Designing a minibinder for an HNH nuclease domain-containing protein

The surface at issue on this target, an HNH nuclease domain-containing protein from Bacillaceae, was a stretch of helix and the loops that follow it. It presented a mixture of aliphatic, aromatic, polar and charged side chains. The binder was a helical miniprotein of 68 residues.

Target sequence, possibly a single domain of the protein: MIGKYYPYSKEAQLYQNRKRTKNKNFSMAVKLAIFERDRYRCVKCGSHLIDSVPHHITYKSQGGQGTKRNGATTCRRCHDWAHHKCQGPYGEPSSEGRKWFEDWRDRMLDEAGNLK

Starting binder: MSKKEKKHFFRAAKAFLGRGDDEEVYKHISAILEFDKKQVKINKEVFKLMKKSPEKEYEKVFEKVVNR

A model of the two together, with the target as the first chain:
Amino acid sequence: MIGKYYPYSKEAQLYQNRKRTKNKNFSMAVKLAIFERDRYRCVKCGSHLIDSVPHHITYKSQGGQGTKRNGATTCRRCHDWAHHKCQGPYGEPSSEGRKWFEDWRDRMLDEAGNLK
Amino acid sequence: MSKKEKKHFFRAAKAFLGRGDDEEVYKHISAILEFDKKQVKINKEVFKLMKKSPEKEYEKVFEKVVNR
């Protein structure tokens, strides 16, 4: 491998950051598709009292996009658990919430974000 | 509301009816589906009538409220 240039310019780094900063929110169409897939229930605990915005399974701050596959319907408590802010609904440690949803996605969803 | 938007409203109402205080349930539905101020008032009246109606009647109920 021959590397003649290494990335050192602020303009190149800003350009890369601009490419990463597209809108990561769920569109209304995608949000409703997620809720309908999940039968308007939290995918973890089954609660009907769901948040109005699905959880980004890969966090927005880490490049998670507003795609159907990256969304999960959650209640407030399970959404907070996914962000490590509280225990899970059955006493699960706060540290386990993020990975639980990542594993749920891989287990339950195909590449288009539909149930297998 | 478009036909697609009405479909989502009817599905959300069906999923949530009887699952708690009606005012809190409707407030939740309106937040989830992002009703504008005009639709909040109209759809609340529809929601009340949907409680007394079978699902197959939901479109008729909606049209009745809109047309007074």

A script chose the swaps, and each design was built on and compared with the best one so far, called the baseline. All structures and binding effects here were computed, and it would take experiments to confirm them.

The first design made the swap R11H in the binder's first helix. The starting binder could not be placed reliably on the target, so R11 had no known partners. According to the structural model, R11H decreased binding. The variant's placement was uncertain too, leaving no contacts to explain why the shorter, mostly neutral histidine did worse than arginine. The starting binder remained the baseline.

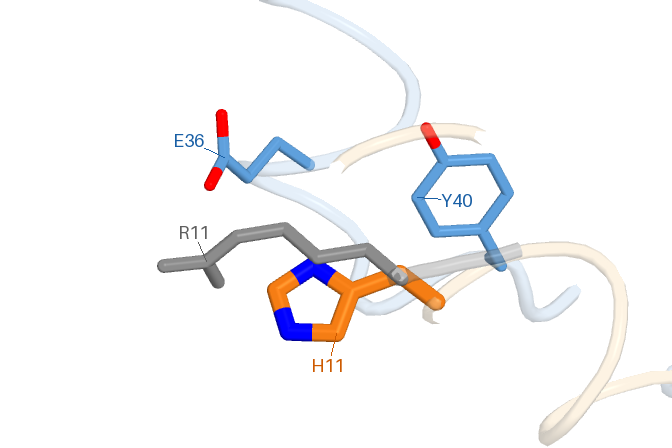
Binder swap R11H, with the old side chain in gray, the new one in orange, and target residues E36 and Y40 in blue. These views use one predicted model apiece and draw its polar contacts as dashes; some don't hold up in repeat predictions, and the text doesn't count them.

Next came H8E, about a turn earlier in the same helix, at a histidine whose contacts were likewise unknown. There was reason to expect that H8E made binding weaker. Adding a negative charge here produced no settled arrangement with the target, so the cause stayed open, and the swap was dropped.

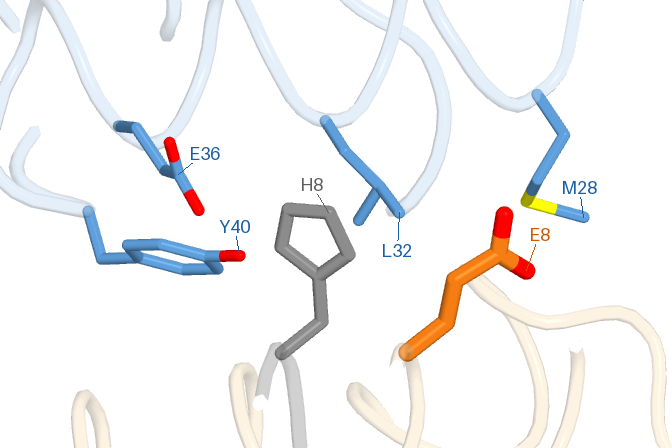
Binder swap H8E, with target residues M28, L32, E36 and Y40.

F16R replaced an aromatic ring farther along the first helix, again without assignable contacts, with a flexible, charged chain. Applied to this binder, it yielded a looser predicted binder. No dependable complex emerged, so blaming the loss of hydrophobic surface would be only a guess. F16 stayed.

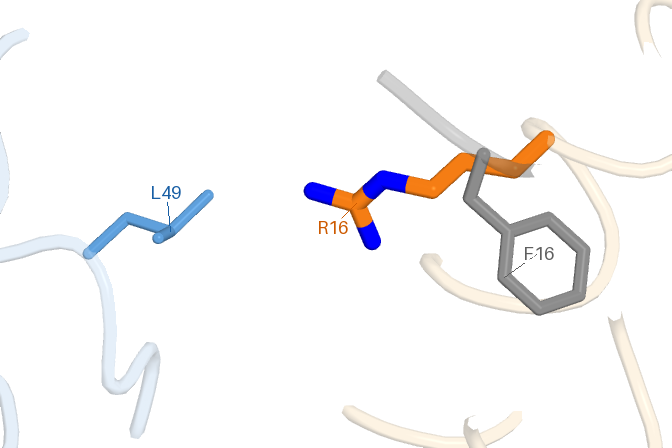
Binder swap F16R and target L49, with the old binder laid onto the new pose.

H8W exchanged the histidine at binder position 8, still without defined partners, for tryptophan. The variant was computed to be affinity-enhancing. The binder now took up a credible position, with W8 resting against M28 and L32 on the target's helix. A broad indole ring can cover methionine and leucine side chains and shield them from water, which plausibly gave the binder an anchor. H8W entered the baseline.

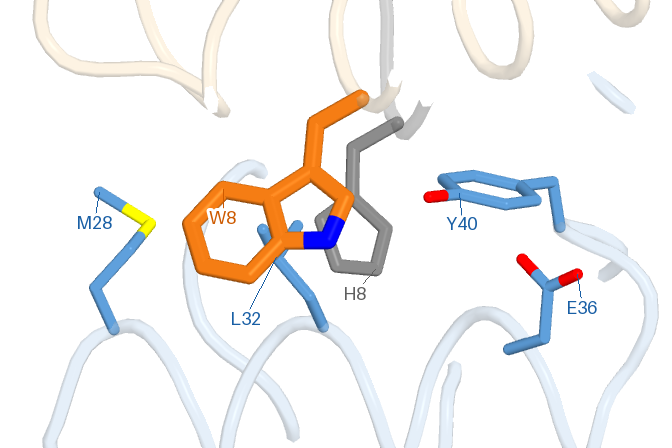
Binder swap H8W, with target residues M28, L32, E36 and Y40.

I32Y altered the binder's second helix, where I32 lay against target F35 and S52 and made a hydrogen bond from its backbone to target K31. The variant's predicted grip was far looser than before. It no longer had a well-defined place on the target. Tyrosine is longer than isoleucine and ends in a polar hydroxyl, and it may not have fitted the space. I32 was kept.

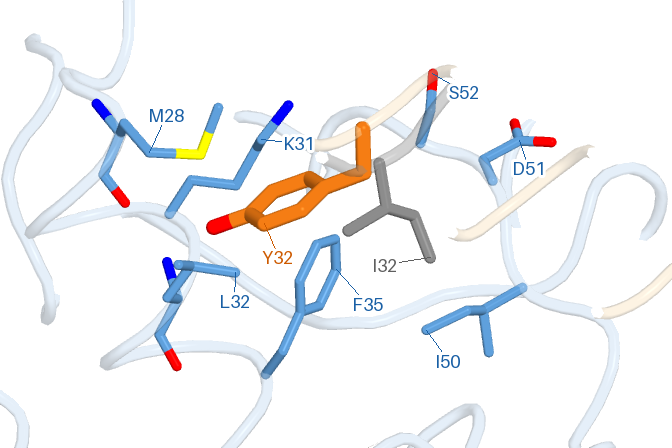
Binder swap I32Y, laid onto the earlier design's pose, among target residues including K31, F35, I50 and S52.

A turn earlier in that helix, H28R replaced a histidine that touched L49 in a target loop. The prediction cast H28R as a large upgrade to binding. R28 touched the same leucine, so the contacts did not explain the size of the gain. Arginine's longer chain may have lain better along L49 while bringing hydrogen-bond donors within reach of the loop. The baseline now carried H8W and H28R.

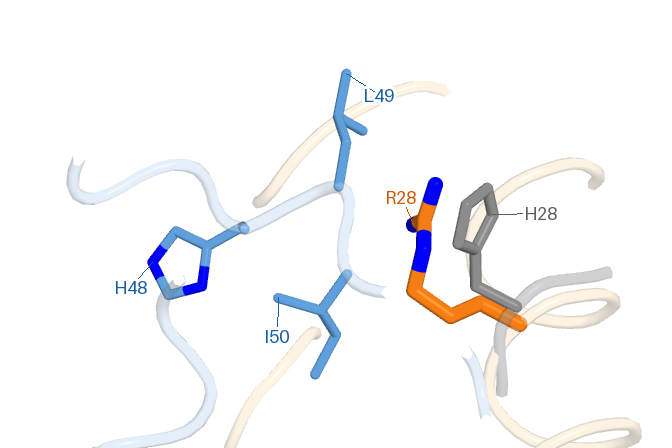
Binder swap H28R, with target residues H48, L49 and I50.

R11A cut back the first-helix arginine, which in this baseline formed a salt bridge with target E36. According to the structural model, R11A left binding about the same. A11 made no lasting contact, so the bridge was lost at little apparent cost. Surface salt bridges often contribute little, because both charges are already well satisfied by water. With nothing gained, the baseline retained R11.

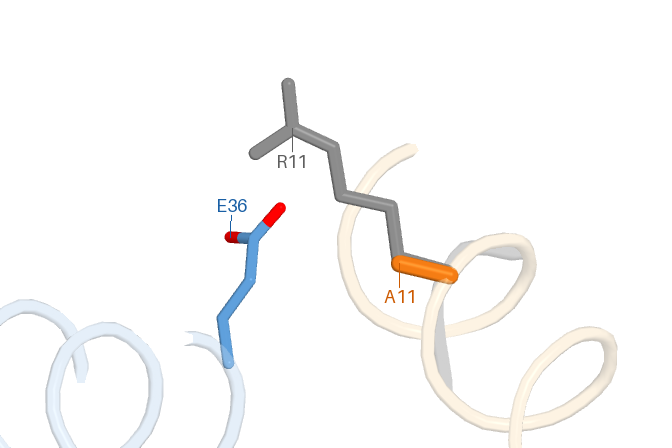
Binder swap R11A, with target E36.

L33Y changed a second-helix leucine that met target L32. There was reason to expect that it made binding much weaker. The variant could not be positioned with any certainty. Target L32 also contacted binder W8, and a rigid phenol ring may have crowded a junction that the smaller, wholly nonpolar leucine suited. The swap was discarded.

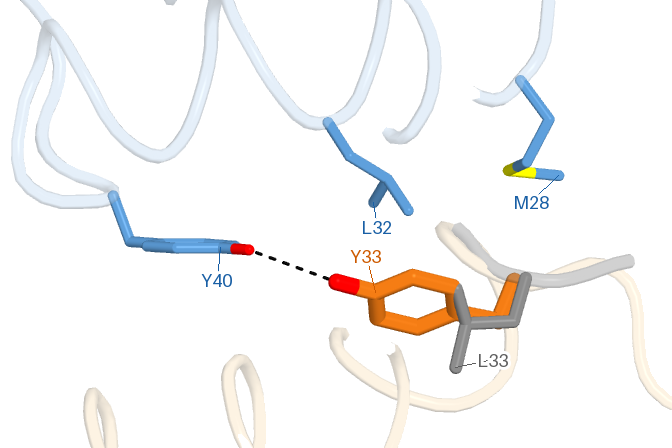
Binder swap L33Y, with target residues M28, L32 and Y40.

The next design combined R19Y, F35M and P54D, all in binder loops. R19 leaned on target H48 and hydrogen-bonded to it, but also sat near the like charge of target R41. Binder F35 and P54 had no persistent partners on the target. Together, the swaps yielded a looser binder in the prediction.

Y19 stayed against H48 and formed a hydrogen bond to R41, while M35 and D54 remained unengaged. Binder W8 also shifted, leaving target M28, reaching target F35 and E36, and hydrogen-bonding to the backbone of target L32. Relieving the charge repulsion looked favorable, but the W8 shift or changes within the binder's loops may have outweighed it. No single swap could be blamed, and the baseline stood.

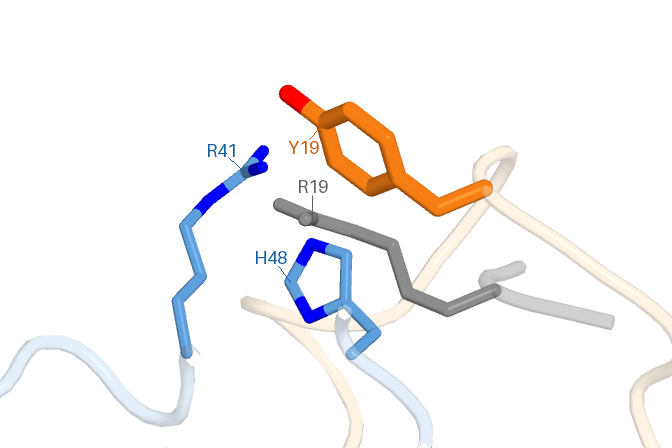
Binder swap R19Y, with target residues R41 and H48.

W8E put glutamate in place of the tryptophan spanning target M28 and L32. This variant was computed to be strongly affinity-lowering. E8 still reached L32 but lost M28. The likely trouble was both less hydrophobic coverage and a carboxylate set beside side chains that could not compensate its charge. W8 stayed.

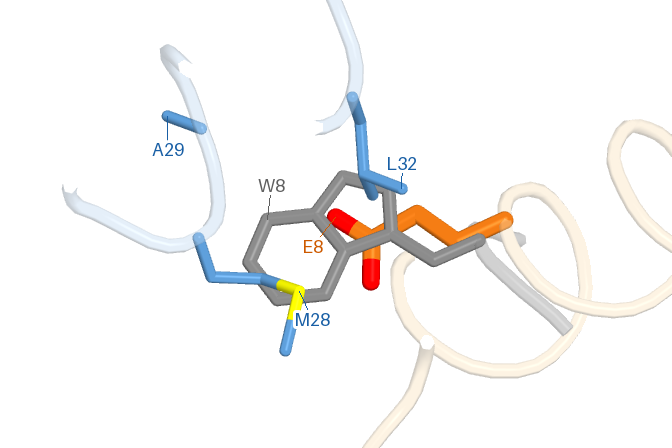
Binder swap W8E, with target residues M28, A29 and L32.

I32A shortened the binder isoleucine that nestled against target F35 and S52 and bonded through its backbone to K31. The variant's modelled grip was much looser than before, and its position on the target became uncertain. Alanine probably left too little side chain to fill the site. Since the larger tyrosine had also fared badly, the position appeared to need a particular size and shape, and isoleucine was retained.

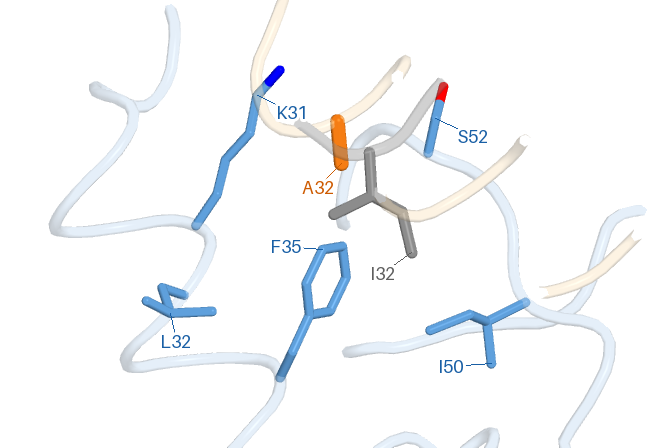
Binder swap I32A, with target residues K31, L32, F35, I50 and S52.

E57D removed one methylene from a glutamate in the binder's fourth helix that had no regular contact with the target. In the prediction, it amounted to a large downgrade to binding. D57 did not engage the target either, so the interface offered no explanation. Aspartate favors helices less than glutamate does, making an effect on the binder's own fold one possibility. The baseline kept E57.

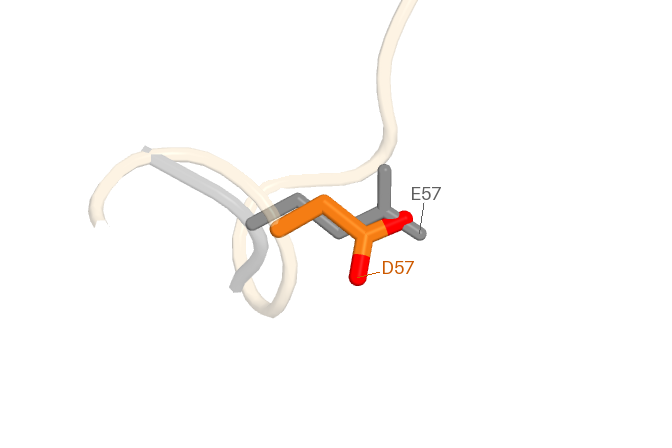
Binder swap E57D, with no target residue near enough to be drawn.

W8V traded the indole lying across target M28 and L32 for a small, branched hydrophobic group. According to the structural model, it decreased binding sharply. V8 held on to L32 but not M28. Elsewhere, binder I32 picked up target I50, and binder R19 lost its hydrogen bond to target H48. Valine was probably too short to span the patch, and it was not adopted.

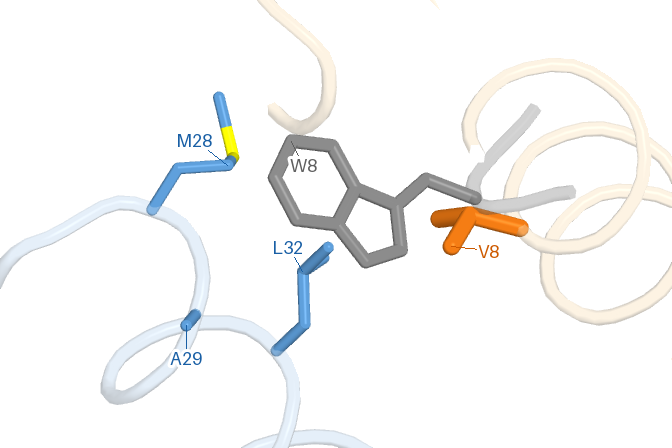
Binder swap W8V, with target residues M28, A29 and L32.

W8L placed leucine where that same tryptophan met target M28 and L32. There was reason to expect far weaker binding. L8 touched only L32, and an added contact between binder I32 and target I50 did not make up the difference. Leucine is hydrophobic and comfortable in helices, so those properties alone seemed insufficient. Glutamate, valine and leucine had all lost M28, suggesting that tryptophan's breadth mattered. W8 remained in the baseline.

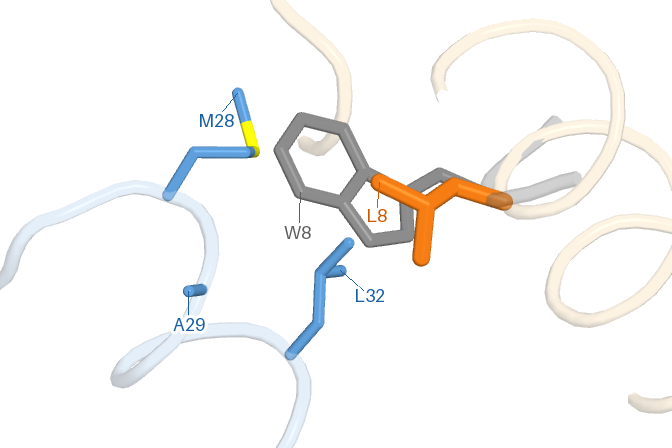
Binder swap W8L, with target residues M28, A29 and L32.

Another design brought together R11K, R19Y and N43L. Binder R11 had paired with target E36, R19 had touched and hydrogen-bonded to target H48 near the positive R41, and N43, in the third helix, had no stable target contact. Applied to this binder, the swaps yielded a tighter predicted binder, and all three were carried forward.

K11 preserved the salt bridge and also lay against E36. Y19 covered target H48 and L49, while L43 stayed out of the interface. In addition, binder E24 met target L49, and binder I32 reached target Y40 and I50. A neutral ring at position 19 may have eased repulsion and seated the binder more closely along the loops. However, R19Y had also been part of a design that did worse, and none of these swaps was tested alone, so the credit belonged to the combination.

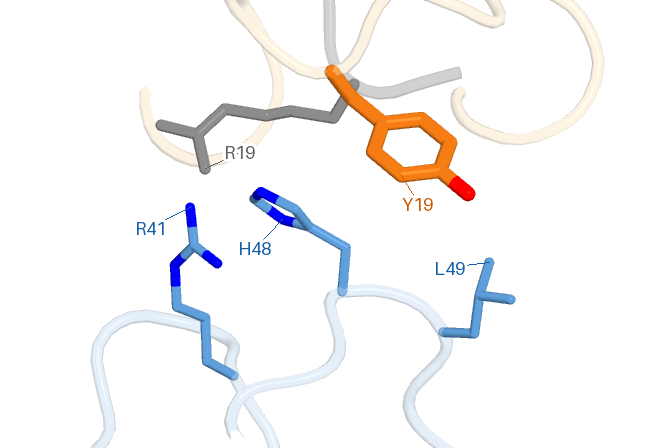
Binder swap R19Y, with target residues R41, H48 and L49.

K48E reversed a charge in the binder's third helix, at a lysine with no consistent target partner. The variant was computed to be strongly affinity-lowering. E48 had no such partner either, leaving the result unexplained by contacts. The reversal might have disturbed charge pairing within the binder or longer-range electrostatics. K48 was kept.

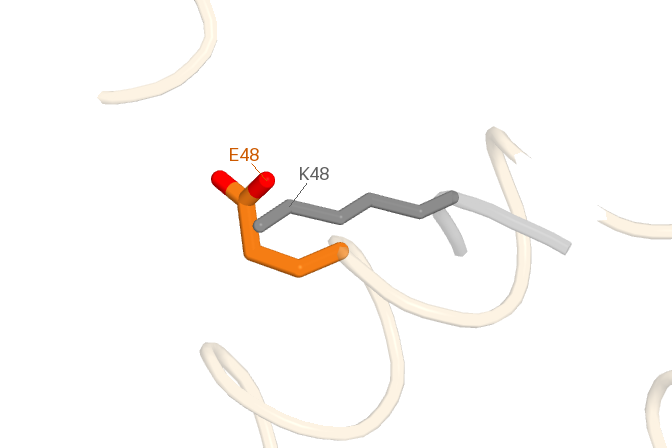
Binder swap K48E, with no target residue within drawing range.

Y19P, R28K and I29V were then made together. In the baseline, loop residue Y19 covered target H48 and L49, and R28 lay along L49 and by now also hydrogen-bonded to the backbone of target I50. Its second-helix neighbor I29 made no sustained target contact. The variant's predicted grip was far looser than before.

No trustworthy placement remained. Proline removed an aromatic surface and constrained the loop, lysine lacked arginine's reach and forked hydrogen-bonding tip, and valine may have loosened the binder's internal packing. Any of these could have contributed, and the design was set aside.

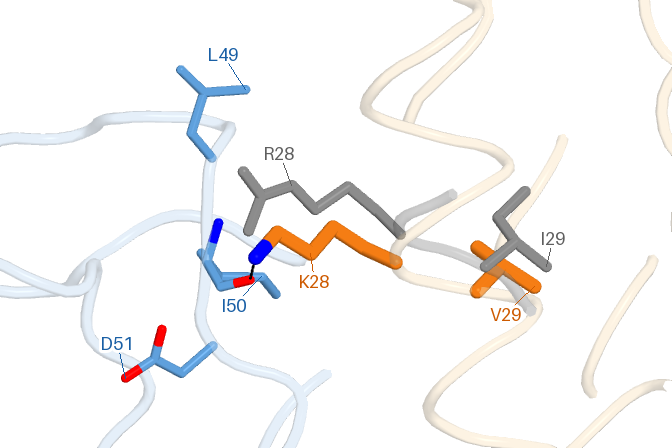
Binder swaps R28K and I29V, with target residues L49, I50 and D51.

The best design overall therefore carried H8W, R11K, R19Y, H28R and N43L. It was predicted to bind far better than the starting binder, with a confidently modelled interface.

Final binder: MSKKEKKWFFKAAKAFLGYGDDEEVYKRISAILEFDKKQVKILKEVFKLMKKSPEKEYEKVFEKVVNR

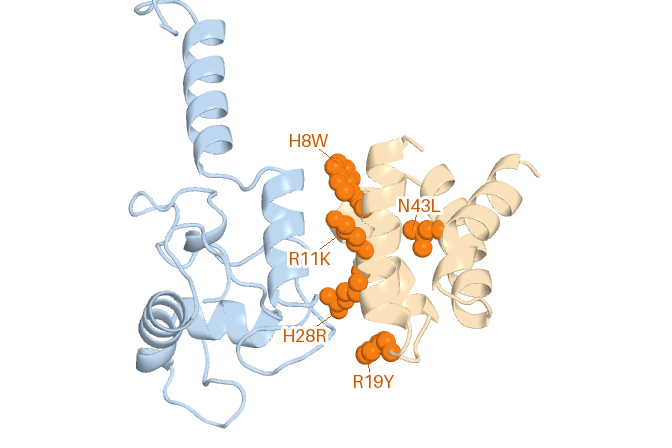
The whole final complex, with the target in pale blue, the binder in pale orange, and side chains that differ from the start as orange spheres.

Against the target's helix, the predictions favored hydrophobic side chains of closely matched shape. These were a broad tryptophan at binder position 8 across target M28 and L32, a leucine at 33 against L32, and an isoleucine at 32 between F35 and the loop residues Y40, I50 and S52. Against the loops, they favored arginine at 28, lying on target L49 and reaching the I50 backbone. Tyrosine at 19, over target H48 and L49, was supported only in combination, and the salt bridge from position 11 to target E36 appeared dispensable. Binder A12, A15 and F16 lined target Y40, with E24 on L49 and E34 on M28, though their preferences went largely untested.

The predictions argued against smaller or acidic residues at binder position 8, alanine or tyrosine at 32, tyrosine at 33 and, less securely, histidine at 11 or arginine at 16. They also favored leaving binder K48 and E57 alone, even though neither held on to the target directly.